# Designing a Minibinder Against a Bacterial NYN Domain-Containing Protein

The target is an NYN domain-containing protein from Bacteria.

Target sequence: MARFFPRVNKEAVPSMVFVDGENLAVRYGNLLRSKSESAPTHVIYEPGVYVWSTGLNNICYWNGVIRRHYYTSVGGDAAKITETIDMLKAAGIQAPNVFKKTKNKGSKRVDISLATDMLTHAARKNYEIAVLVAGDEDYVPLVEAVKGEGRRVVLWFVSDGLSPSLKRAADFFAPLDEVLLSPNIDPGWK

Starting minibinder: MSIEEKLQDAFDDIMMYLIDNPVSDLSEEKREEIKEEVVELMEEAKKNGLNFRWQARAIYSNFE

This is the structural model for those sequences.
Amino acid sequence: MARFFPRVNKEAVPSMVFVDGENLAVRYGNLLRSKSESAPTHVIYEPGVYVWSTGLNNICYWNGVIRRHYYTSVGGDAAKITETIDMLKAAGIQAPNVFKKTKNKGSKRVDISLATDMLTHAARKNYEIAVLVAGDEDYVPLVEAVKGEGRRVVLWFVSDGLSPSLKRAADFFAPLDEVLLSPNIDPGWK
Amino acid sequence: MSIEEKLQDAFDDIMMYLIDNPVSDLSEEKREEIKEEVVELMEEAKKNGLNFRWQARAIYSNFE
Repeated sequence: MARFFPRVNKEAVPSMVFVDGENLAVRYGNLLRSKSESAPTHVIYEPGVYVWSTGLNNICYWNGVIRRHYYTSVGGDAAKITETIDMLKAAGIQAPNVFKKTKNKGSKRVDISLATDMLTHAARKNYEIAVLVAGDEDYVPLVEAVKGEGRRVVLWFVSDGLSPSLKRAADFFAPLDEVLLSPNIDPGWK
Repeated sequence: MSIEEKLQDAFDDIMMYLIDNPVSDLSEEKREEIKEEVVELMEEAKKNGLNFRWQARAIYSNFE
């Protein structure tokens, strides 16, 4: 029987995380509803705005995450934007990008800002691996462009709303369902 | 190295390999080899009270 043994001198692989927070939060809400469950206590969750867990920060394939970028939008005043930023930072998000919703503006700012940052960093060679957290097939051209810059794309998402074409475009996929539904993220954390 | 660090490195090696070598490009023999290794790693993790379920789920999800 063959075994994969760890390499003692493995170098960290520079990585960045890019989260479509609005898309993830909406789909997570659907997942909760379909299973008749509530978000576990380790999960920060505001319907339609954000969902995250420090468990996702601690499960790292290559121990080289430089920065986590989180993109979302909120209704309300400047106090709501500040509160949302503070919650995301407390959850280990170094680069929260929180946009104000208006009556006639949707989440296009989320998508465009994410895509611009992910591709710009790829072109500048600031990471070797992008972790994209999104389910929408509209991200397929972004994934292909980043791969065209010689970078690798890992896709994370929940089972609700995951595009098969986006999954096929990514180099590797990991489902988030178990982490975001499980009551515990790490038995050793206590 | 602790057993937790050895297991983490072993899962990282599998995941990095699959990032560089998509499952669709692998022979049936190699796919089975990887799945068997994941089973062995999960058995070792369970013996030591360690949780690597997400890593295993992530790997398996690419074998659809």

All structures and binding effects described here were inferred by computation; none was observed in an experiment.

## 1. E33P/E37I/R53Q/S61R

Each mutant was built on the template, meaning the best design so far; here that was the starting design. Two edits fell in the binder's helix 2. Glu33 had no lasting contact, while Glu37 lay against target Arg3 and Phe4 and its side chain hydrogen-bonded to the backbone of Phe4. The other two were in helix 3, where Arg53 formed a salt bridge with target Glu178, and Ser61 rested on Phe173 and used its own backbone to hydrogen-bond Lys167.

The computed effect on target engagement was a plain reduction relative to the template, which stayed in place. Ile37 kept only Phe4, and Gln53 merely grazed Glu178. Arg61 kept both old contacts and added Pro175. Losing the positive charge opposite Glu178 may have contributed, but the four edits were not separated.

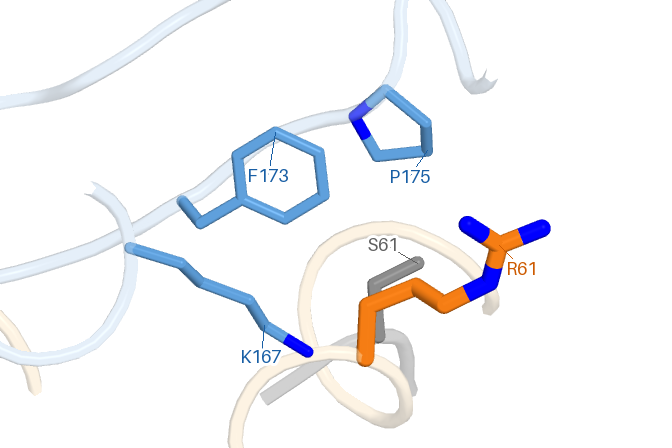
Close-up of S61R with target residues Lys167, Phe173 and Pro175 (old side chain gray, new one orange, target blue). The close-ups each come from a single predicted structure, whose polar contacts are dashed; only those that persist from model to model count as bonds in the text.

## 2. I19E/E40L/R57N/E64Q

Ile19, in helix 1, sat among target Trp62, Arg152, Val154 and Phe172. In helix 2, Glu40 only brushed Arg3. In helix 3, Arg57 lay on Pro175 and formed a salt bridge with Glu178, and in the end loop Glu64 paired with Lys167.

Predicted binding strength was much lower than the template's, so none of the edits was kept. The whole binder shifted on the target. Glu19 still touched Trp62, Val154 and Phe172, but Asn57 and Gln64 lost their salt bridges, and Leu40 touched nothing steadily. A likely contributor is the placement of a charged Glu19 against largely hydrophobic neighbors.

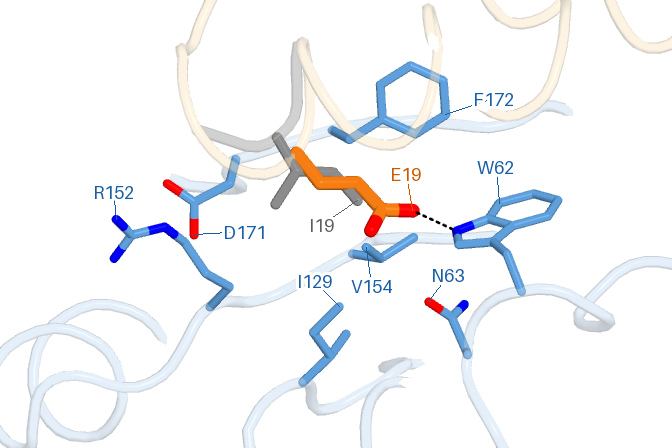
Close-up of I19E with target residues Trp62, Asn63, Ile129, Arg152, Val154, Asp171 and Phe172.

## 3. K6Q/R57K

Lys6, in helix 1, made only slight contact with target Pro6. Arg57, in helix 3, again lay on Pro175 and paired with Glu178.

Against the target, this mutant was predicted to perform on par with the template, which was retained. Gln6 had no steady contact. Lys57 gave up Pro175 but kept the salt bridge with Glu178, which probably explains why so little changed: lysine carries the same positive charge as arginine.

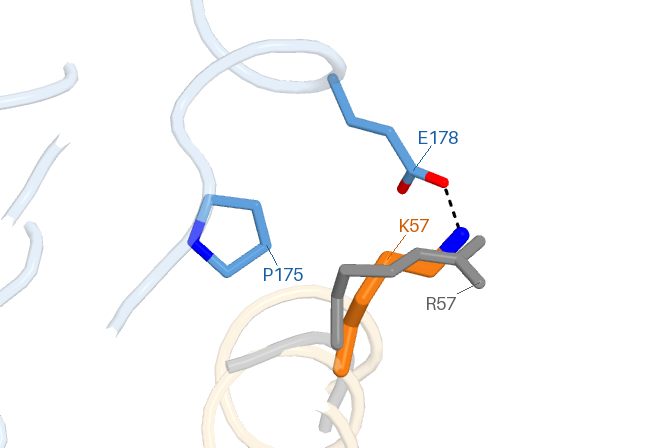
Close-up of R57K with target residues Pro175 and Glu178.

## 4. D12L/M16N/R53K/N62R

Two edits were in helix 1: Asp12 lay against target Tyr61, and Met16 against Trp62 and Ile129. Two were in helix 3: Arg53 paired with Glu178, and Asn62 touched Phe172 and Phe173 while its side chain hydrogen-bonded to the backbone of Phe173.

With these edits made, recognition of the target was predicted to deteriorate sharply, and the template stood. The model could not place this mutant reliably, so there are no new contacts to interpret. Replacing hydrophobic Met16 with polar asparagine beside Trp62 and Ile129 is a plausible part of the problem, though any of the four edits could have mattered.

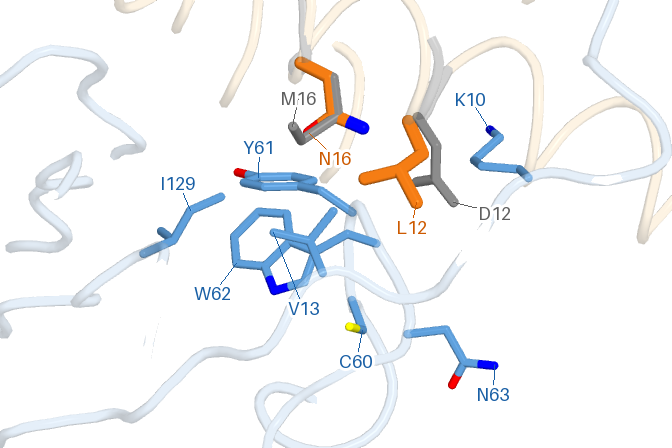
Close-up of D12L and M16N, with the mutant laid onto the template's pose, near target residues Lys10, Val13, Cys60, Tyr61, Trp62, Asn63 and Ile129.

## 5. I19H/N51L

Ile19 still occupied its place in helix 1 among Trp62, Arg152, Val154 and Phe172. Asn51, in the loop before helix 3, had no steady contact.

The computed verdict was strongly detrimental, and the template was unchanged. His19 touched Tyr61 and Phe172 but lost Trp62, Arg152 and Val154, and nearby Met16 lost Ile129. Leu51 still touched nothing. The contacts therefore point toward position 19, where the more polar histidine probably suited the hydrophobic surroundings less well, but the edits were not tested apart.

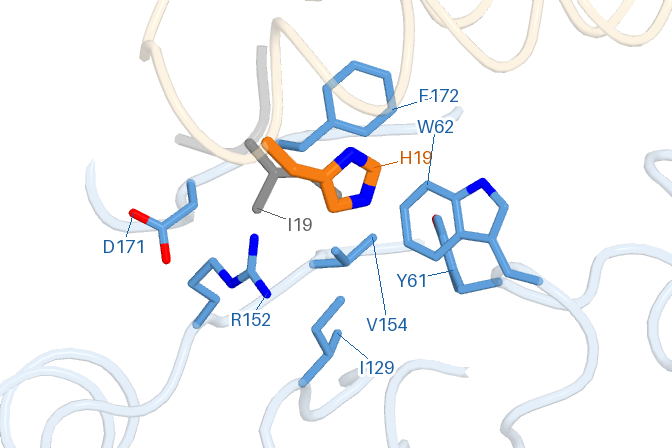
Close-up of I19H with target residues Tyr61, Trp62, Ile129, Arg152, Val154, Asp171 and Phe172.

## 6. D20E/E37N

Asp20, in helix 1, formed a salt bridge with target Arg152. Glu37, in helix 2, contacted Arg3 and Phe4 and hydrogen-bonded to the backbone of Phe4.

Mutant versus template, in predicted binding: a tie, with the template carried forward. Glu20 kept only a slight contact with Arg152, although its charge was unchanged, and Asn37 kept Phe4 alone. Binder Asp13 gained a contact with Arg7. The weakened contacts at 20 and 37 apparently cost little, at least in this combination.

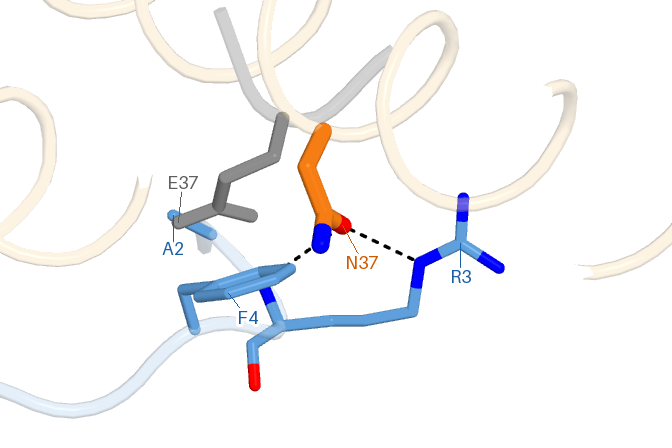
Close-up of E37N with target residues Ala2, Arg3 and Phe4.

## 7. I3L/D12S

Both edits were in helix 1. Ile3 had no steady contact with the target, and Asp12 lay against Tyr61.

Predicted target engagement was improved relative to the template, so this mutant became the new template. Leu3 still made no steady contact, and Ser12 still lay against Tyr61. Elsewhere, binder Trp54 gained a contact with target Trp189. Serine removes a negative charge beside the aromatic Tyr61, which may have helped, but the contacts do not really explain the gain or show which edit produced it.

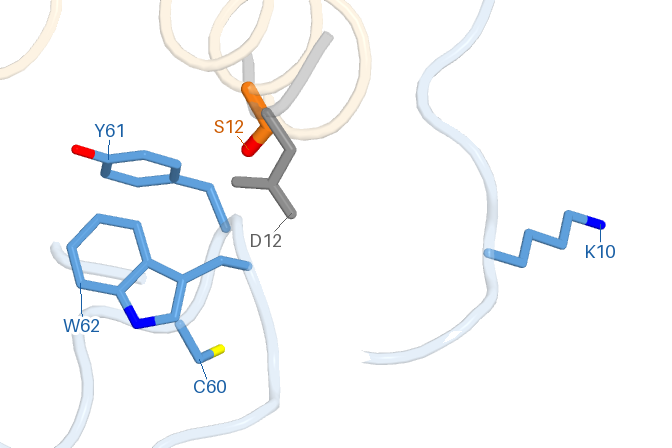
Close-up of D12S with target residues Lys10, Cys60, Tyr61 and Trp62.

## 8. S12L/M16F/S61G/E64D

In helix 1, the new Ser12 lay against Tyr61, and Met16 against Trp62 and Ile129. In helix 3, Ser61 touched Phe173 and hydrogen-bonded to Lys167 through its backbone. Glu64, at the end of the chain, only grazed Lys167.

Predicted binding strength was much lower than the template's, and the template remained. Leu12 kept Tyr61. Phe16 kept Trp62 and reached Val13 but lost Ile129. Gly61 kept its backbone bond but, having no side chain, lost Phe173. Asp64 changed little. The bulkier, more rigid Phe16 may have fitted less well than methionine, though the edits cannot be separated.

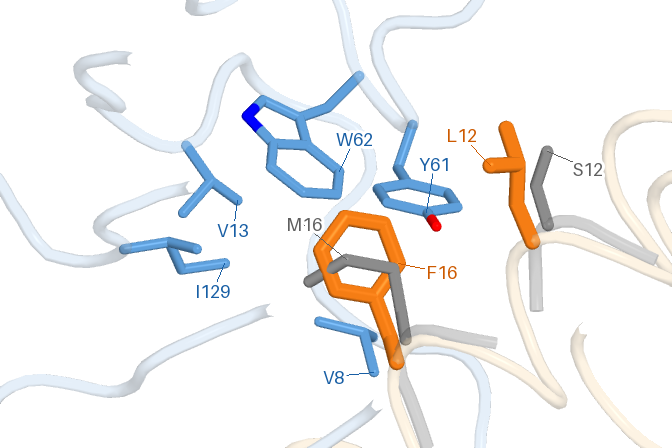
Close-up of S12L and M16F with target residues Val8, Val13, Tyr61, Trp62 and Ile129.

## 9. D20Q/P22K

Asp20, near the end of helix 1, now made only light contact with Arg152. Pro22, in the following loop, barely met Asp171.

This mutant was predicted to perform on par with the template, which was kept. Gln20 hydrogen-bonded to Arg152 through its own backbone. The Lys22 side chain hydrogen-bonded to the backbones of Arg168 and Ala170, but its charge also came close to that of target Lys147. This repulsion may have offset the new bonds.

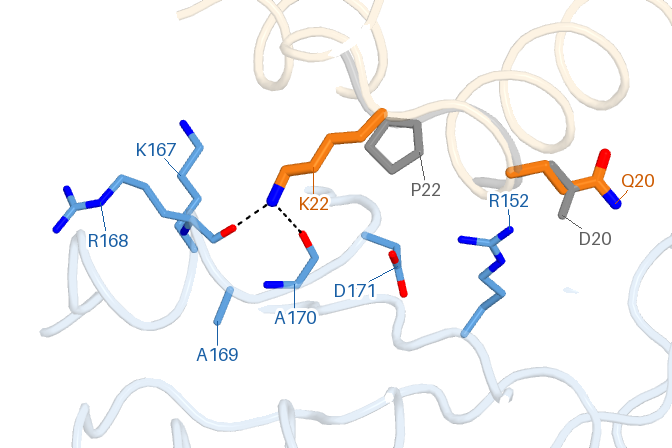
Close-up of D20Q and P22K with target residues Arg152, Lys167, Arg168, Ala169, Ala170 and Asp171.

## 10. L3V/I34M

Leu3, in helix 1, had no steady target contact. Ile34, in helix 2, lay against Phe5.

With both edits made, recognition was predicted to deteriorate plainly, and the template stayed. Val3 still touched nothing steadily, and Met34 still met Phe5. The listed contacts do not account for the loss; an effect within the binder itself is possible but was not shown.

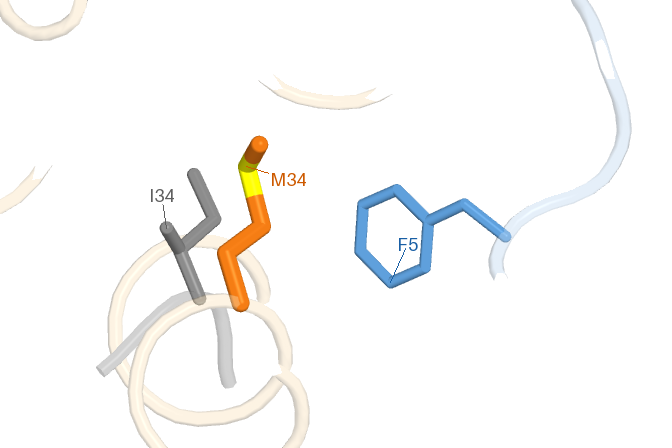
Close-up of I34M with target residue Phe5.

## 11. L7F/M15L/L18F/E40A

Three edits were in helix 1: Leu7 had no steady contact, Met15 touched Tyr61 and Phe172, and Leu18 touched Phe172. Glu40, in helix 2, only brushed Met1.

The computed verdict was strongly detrimental, leaving the template as it was. Phe7 gained Phe5, Ala40 gained Phe4, and Leu15 and Phe18 kept their partners. However, Ile19 lost Phe172, and the Gln55 side chain lost its hydrogen bond to the backbone of Gly188. The larger Phe18 may have crowded the space around Phe172, though no single edit can be blamed.

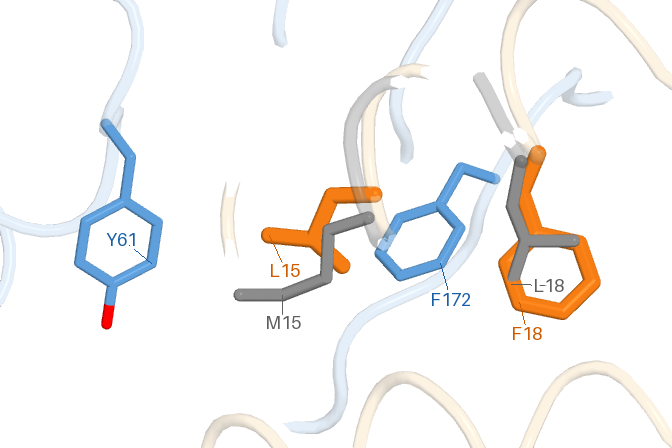
Close-up of M15L and L18F with target residues Tyr61 and Phe172.

## 12. M16E/I19M

Both edits were in helix 1. Met16 lay against Trp62 and Ile129, and Ile19 sat among Trp62, Ile129, Arg152, Val154 and Phe172.

Mutant versus template, in predicted binding: a plain advantage to the template, which was kept. Glu16 formed a salt bridge with Arg7 but lost both hydrophobic partners. Met19 kept most of its neighbors but exchanged Phe172 for Asp171. The new salt bridge probably did not repay the lost hydrophobic contact, though I19M may also have contributed.

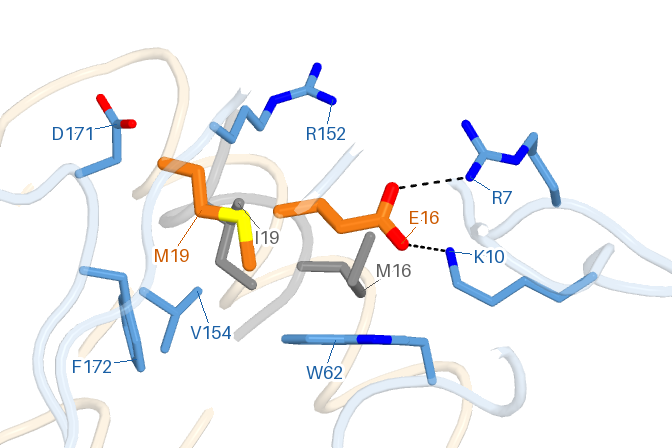
Close-up of M16E and I19M with target residues Arg7, Lys10, Trp62, Arg152, Val154, Asp171 and Phe172.

## 13. A10R/I19T

Ala10, in helix 1, had no steady contact. Ile19, further along the same helix, held its five neighbors.

The predicted effect on target engagement was comparable to the template, and nothing was carried forward. Arg10 lightly met Ala2, Phe4 and Phe5. Thr19 lost all five neighbors but hydrogen-bonded to Tyr61. That bond from a small, uncharged side chain may have partly compensated, as may Arg10.

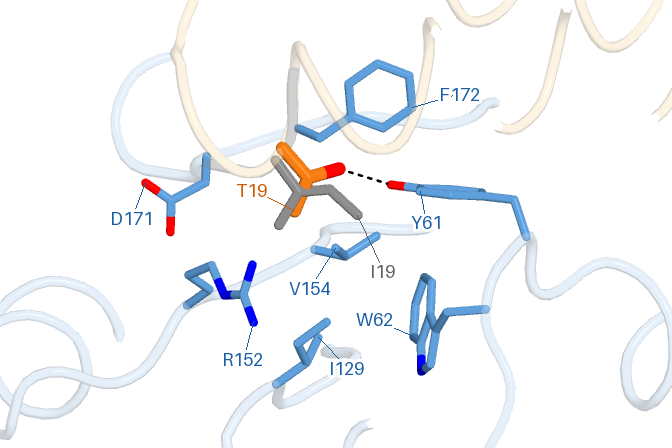
Close-up of I19T with target residues Tyr61, Trp62, Ile129, Arg152, Val154, Asp171 and Phe172.

## 14. M15L/I34V/E37N/N51D

Met15, in helix 1, touched Tyr61 and Phe172. In helix 2, Ile34 lay on Phe5, while Glu37 contacted Ala2, Phe4 and Phe5, paired with Arg3 and hydrogen-bonded to its backbone. Loop residue Asn51 hydrogen-bonded to Asp186.

Predicted binding strength was plainly lower than the template's, so the template held. Leu15 kept both partners, Val34 moved from Phe5 to Phe4, and Asn37 retained only light contacts. Asp51 placed a negative charge near that of Asp186, a likely penalty, though not an isolated one.

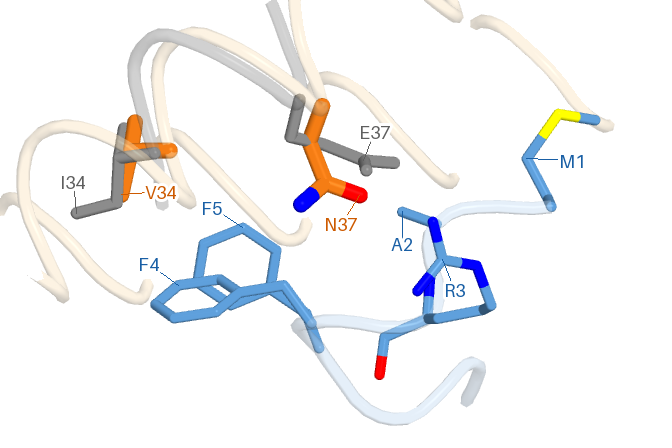
Close-up of I34V and E37N with target residues Met1, Ala2, Arg3, Phe4 and Phe5.

## 15. I34L/E37Y

Both edits were in helix 2, where Ile34 touched Phe5 and Glu37 held its salt bridge and other contacts around Arg3.

This mutant was predicted to perform worse than the template, by a plain margin, and the template stayed. Leu34 kept Phe5. Tyr37 touched Met1 and Phe5 but, lacking a negative charge, could not pair with Arg3. Trp54, away in helix 3, also lost Trp189. How much each change mattered is unclear.

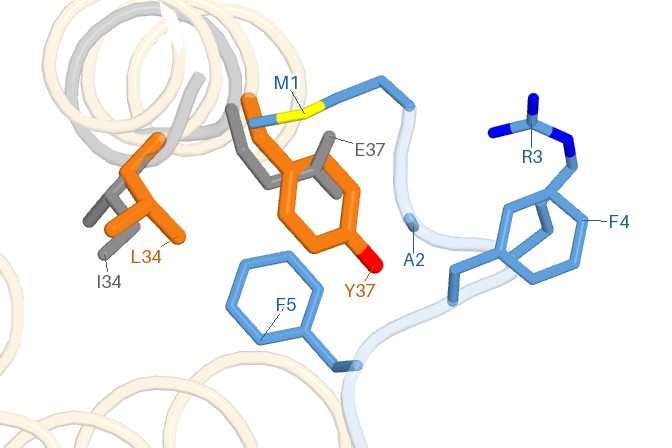
Close-up of I34L and E37Y with target residues Met1, Ala2, Arg3, Phe4 and Phe5.

## 16. E40H/L41R/S61Q/E64W

In helix 2, Glu40 grazed Met1 and Leu41 touched nothing steadily. Ser61, in helix 3, lay on Phe173 with its backbone bonded to Lys167, and Glu64 lightly met Lys167.

With these edits made, recognition was predicted to deteriorate sharply, and the template was unchanged. His40 and Trp64 had no steady contact, and Arg41 only grazed Ala2. Gln61 kept Phe173, added Pro175 and hydrogen-bonded to Lys167. Gln55 lost its bond to the backbone of Gly188. The gains at position 61 make the size of the loss hard to explain from contacts.

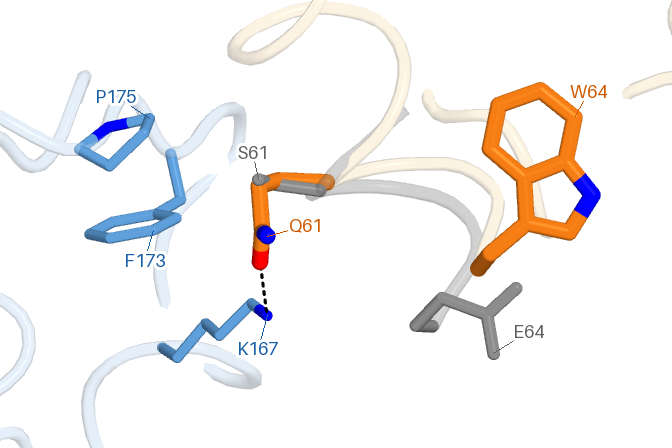
Close-up of S61Q and E64W with target residues Lys167, Phe173 and Pro175.

## 17. L3Q/L7A/L18I/P22E

Leu3 and Leu7, in helix 1, had no steady contacts. Leu18, in the same helix, lay on Phe172, and loop residue Pro22 grazed Asp171.

The computed verdict was plainly detrimental, and the template was retained. Gln3 and Ala7 still touched nothing steadily, Ile18 kept Phe172, and Glu22 lost Asp171. Elsewhere, Phe52 gained Gly188 while Arg57 lost Pro175. Repulsion between Glu22 and Asp171 is one possible factor among the four edits.

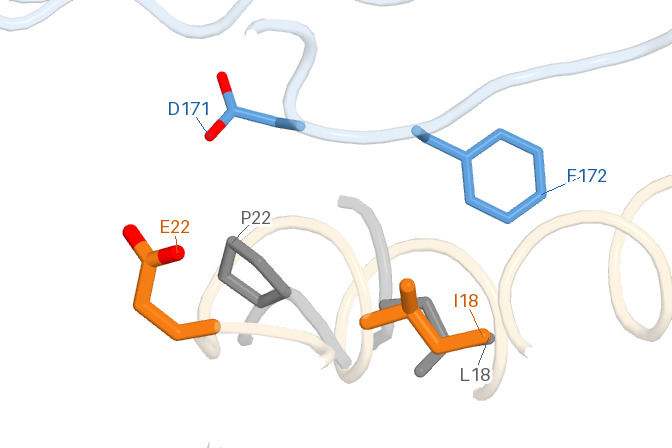
Close-up of L18I and P22E with target residues Asp171 and Phe172.

## 18. K6Q/M15I/E37R/W54L

In helix 1, Lys6 had no steady contact and Met15 touched Tyr61 and Phe172. Glu37, in helix 2, held its salt bridge with Arg3. Trp54, in helix 3, lay against Ile59, Ala174 and Trp189.

Mutant versus template, in predicted binding: a plain advantage to the mutant, which became the new template. Gln6 still touched nothing steadily, Ile15 kept both partners, and Arg37 only grazed Met1. Leu54 kept Trp189 and met Glu178 and Val179, while Gln55 and Ala58 both gained Tyr61. The smaller Leu54 may have let the helix settle differently, but the edits were not tested apart.

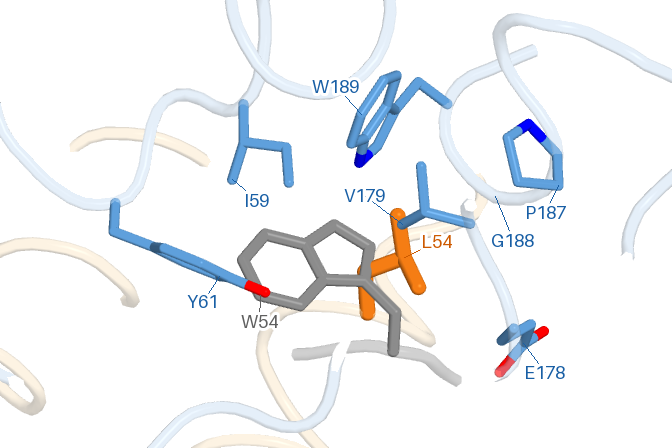
Close-up of W54L with target residues Ile59, Tyr61, Glu178, Val179, Pro187, Gly188 and Trp189.

## The best design

Mutant 18 was the best overall, with predicted binding far better than the starting design's. It carries I3L/D12S from mutant 7 and K6Q/M15I/E37R/W54L.

Final minibinder: MSLEEQLQDAFSDIIMYLIDNPVSDLSEEKREEIKERVVELMEEAKKNGLNFRLQARAIYSNFE

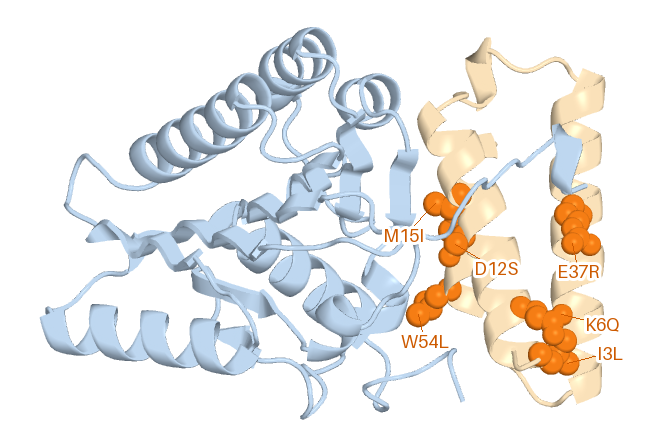
The whole final complex, with the target pale blue, the binder pale orange, and the side chains that differ from the start shown as orange spheres.

## What this target wants from a binder

The predictions favor a hydrophobic stripe along helix 1. Positions 15, 16, 18 and 19 face Tyr61, Trp62, Ile129, Val154 and Phe172. Isoleucine at 15 belongs to the best design, and Met16 and Leu18 outlasted every group of edits that replaced them. Ile19 is also a sound choice: glutamate, histidine and methionine there all appeared in losing mutants, although threonine, paired with A10R, tied. At position 12, serine beside Tyr61 came with a gain, while leucine appeared in two large losses.

In helix 3, a positive charge at 57 suits Glu178, and lysine served about as well as arginine. Arg53 faces the same glutamate and is worth keeping. Leucine at 54, and the original Ser61 and Asn62 near Phe172 and Phe173, are also favored, though no edit at these positions was tested alone.

Helix 2 is less clear. Ile34 against Phe5 was never bettered, but the salt bridge from Glu37 to Arg3 seems dispensable, since the best design lacks it. The same may be true of a strong Asp20 pairing with Arg152.

The main things to avoid are charged or strongly polar side chains within the helix 1 stripe, and negative charges near Asp171 or Asp186. Most edits were made in groups, so these remain leanings rather than rules.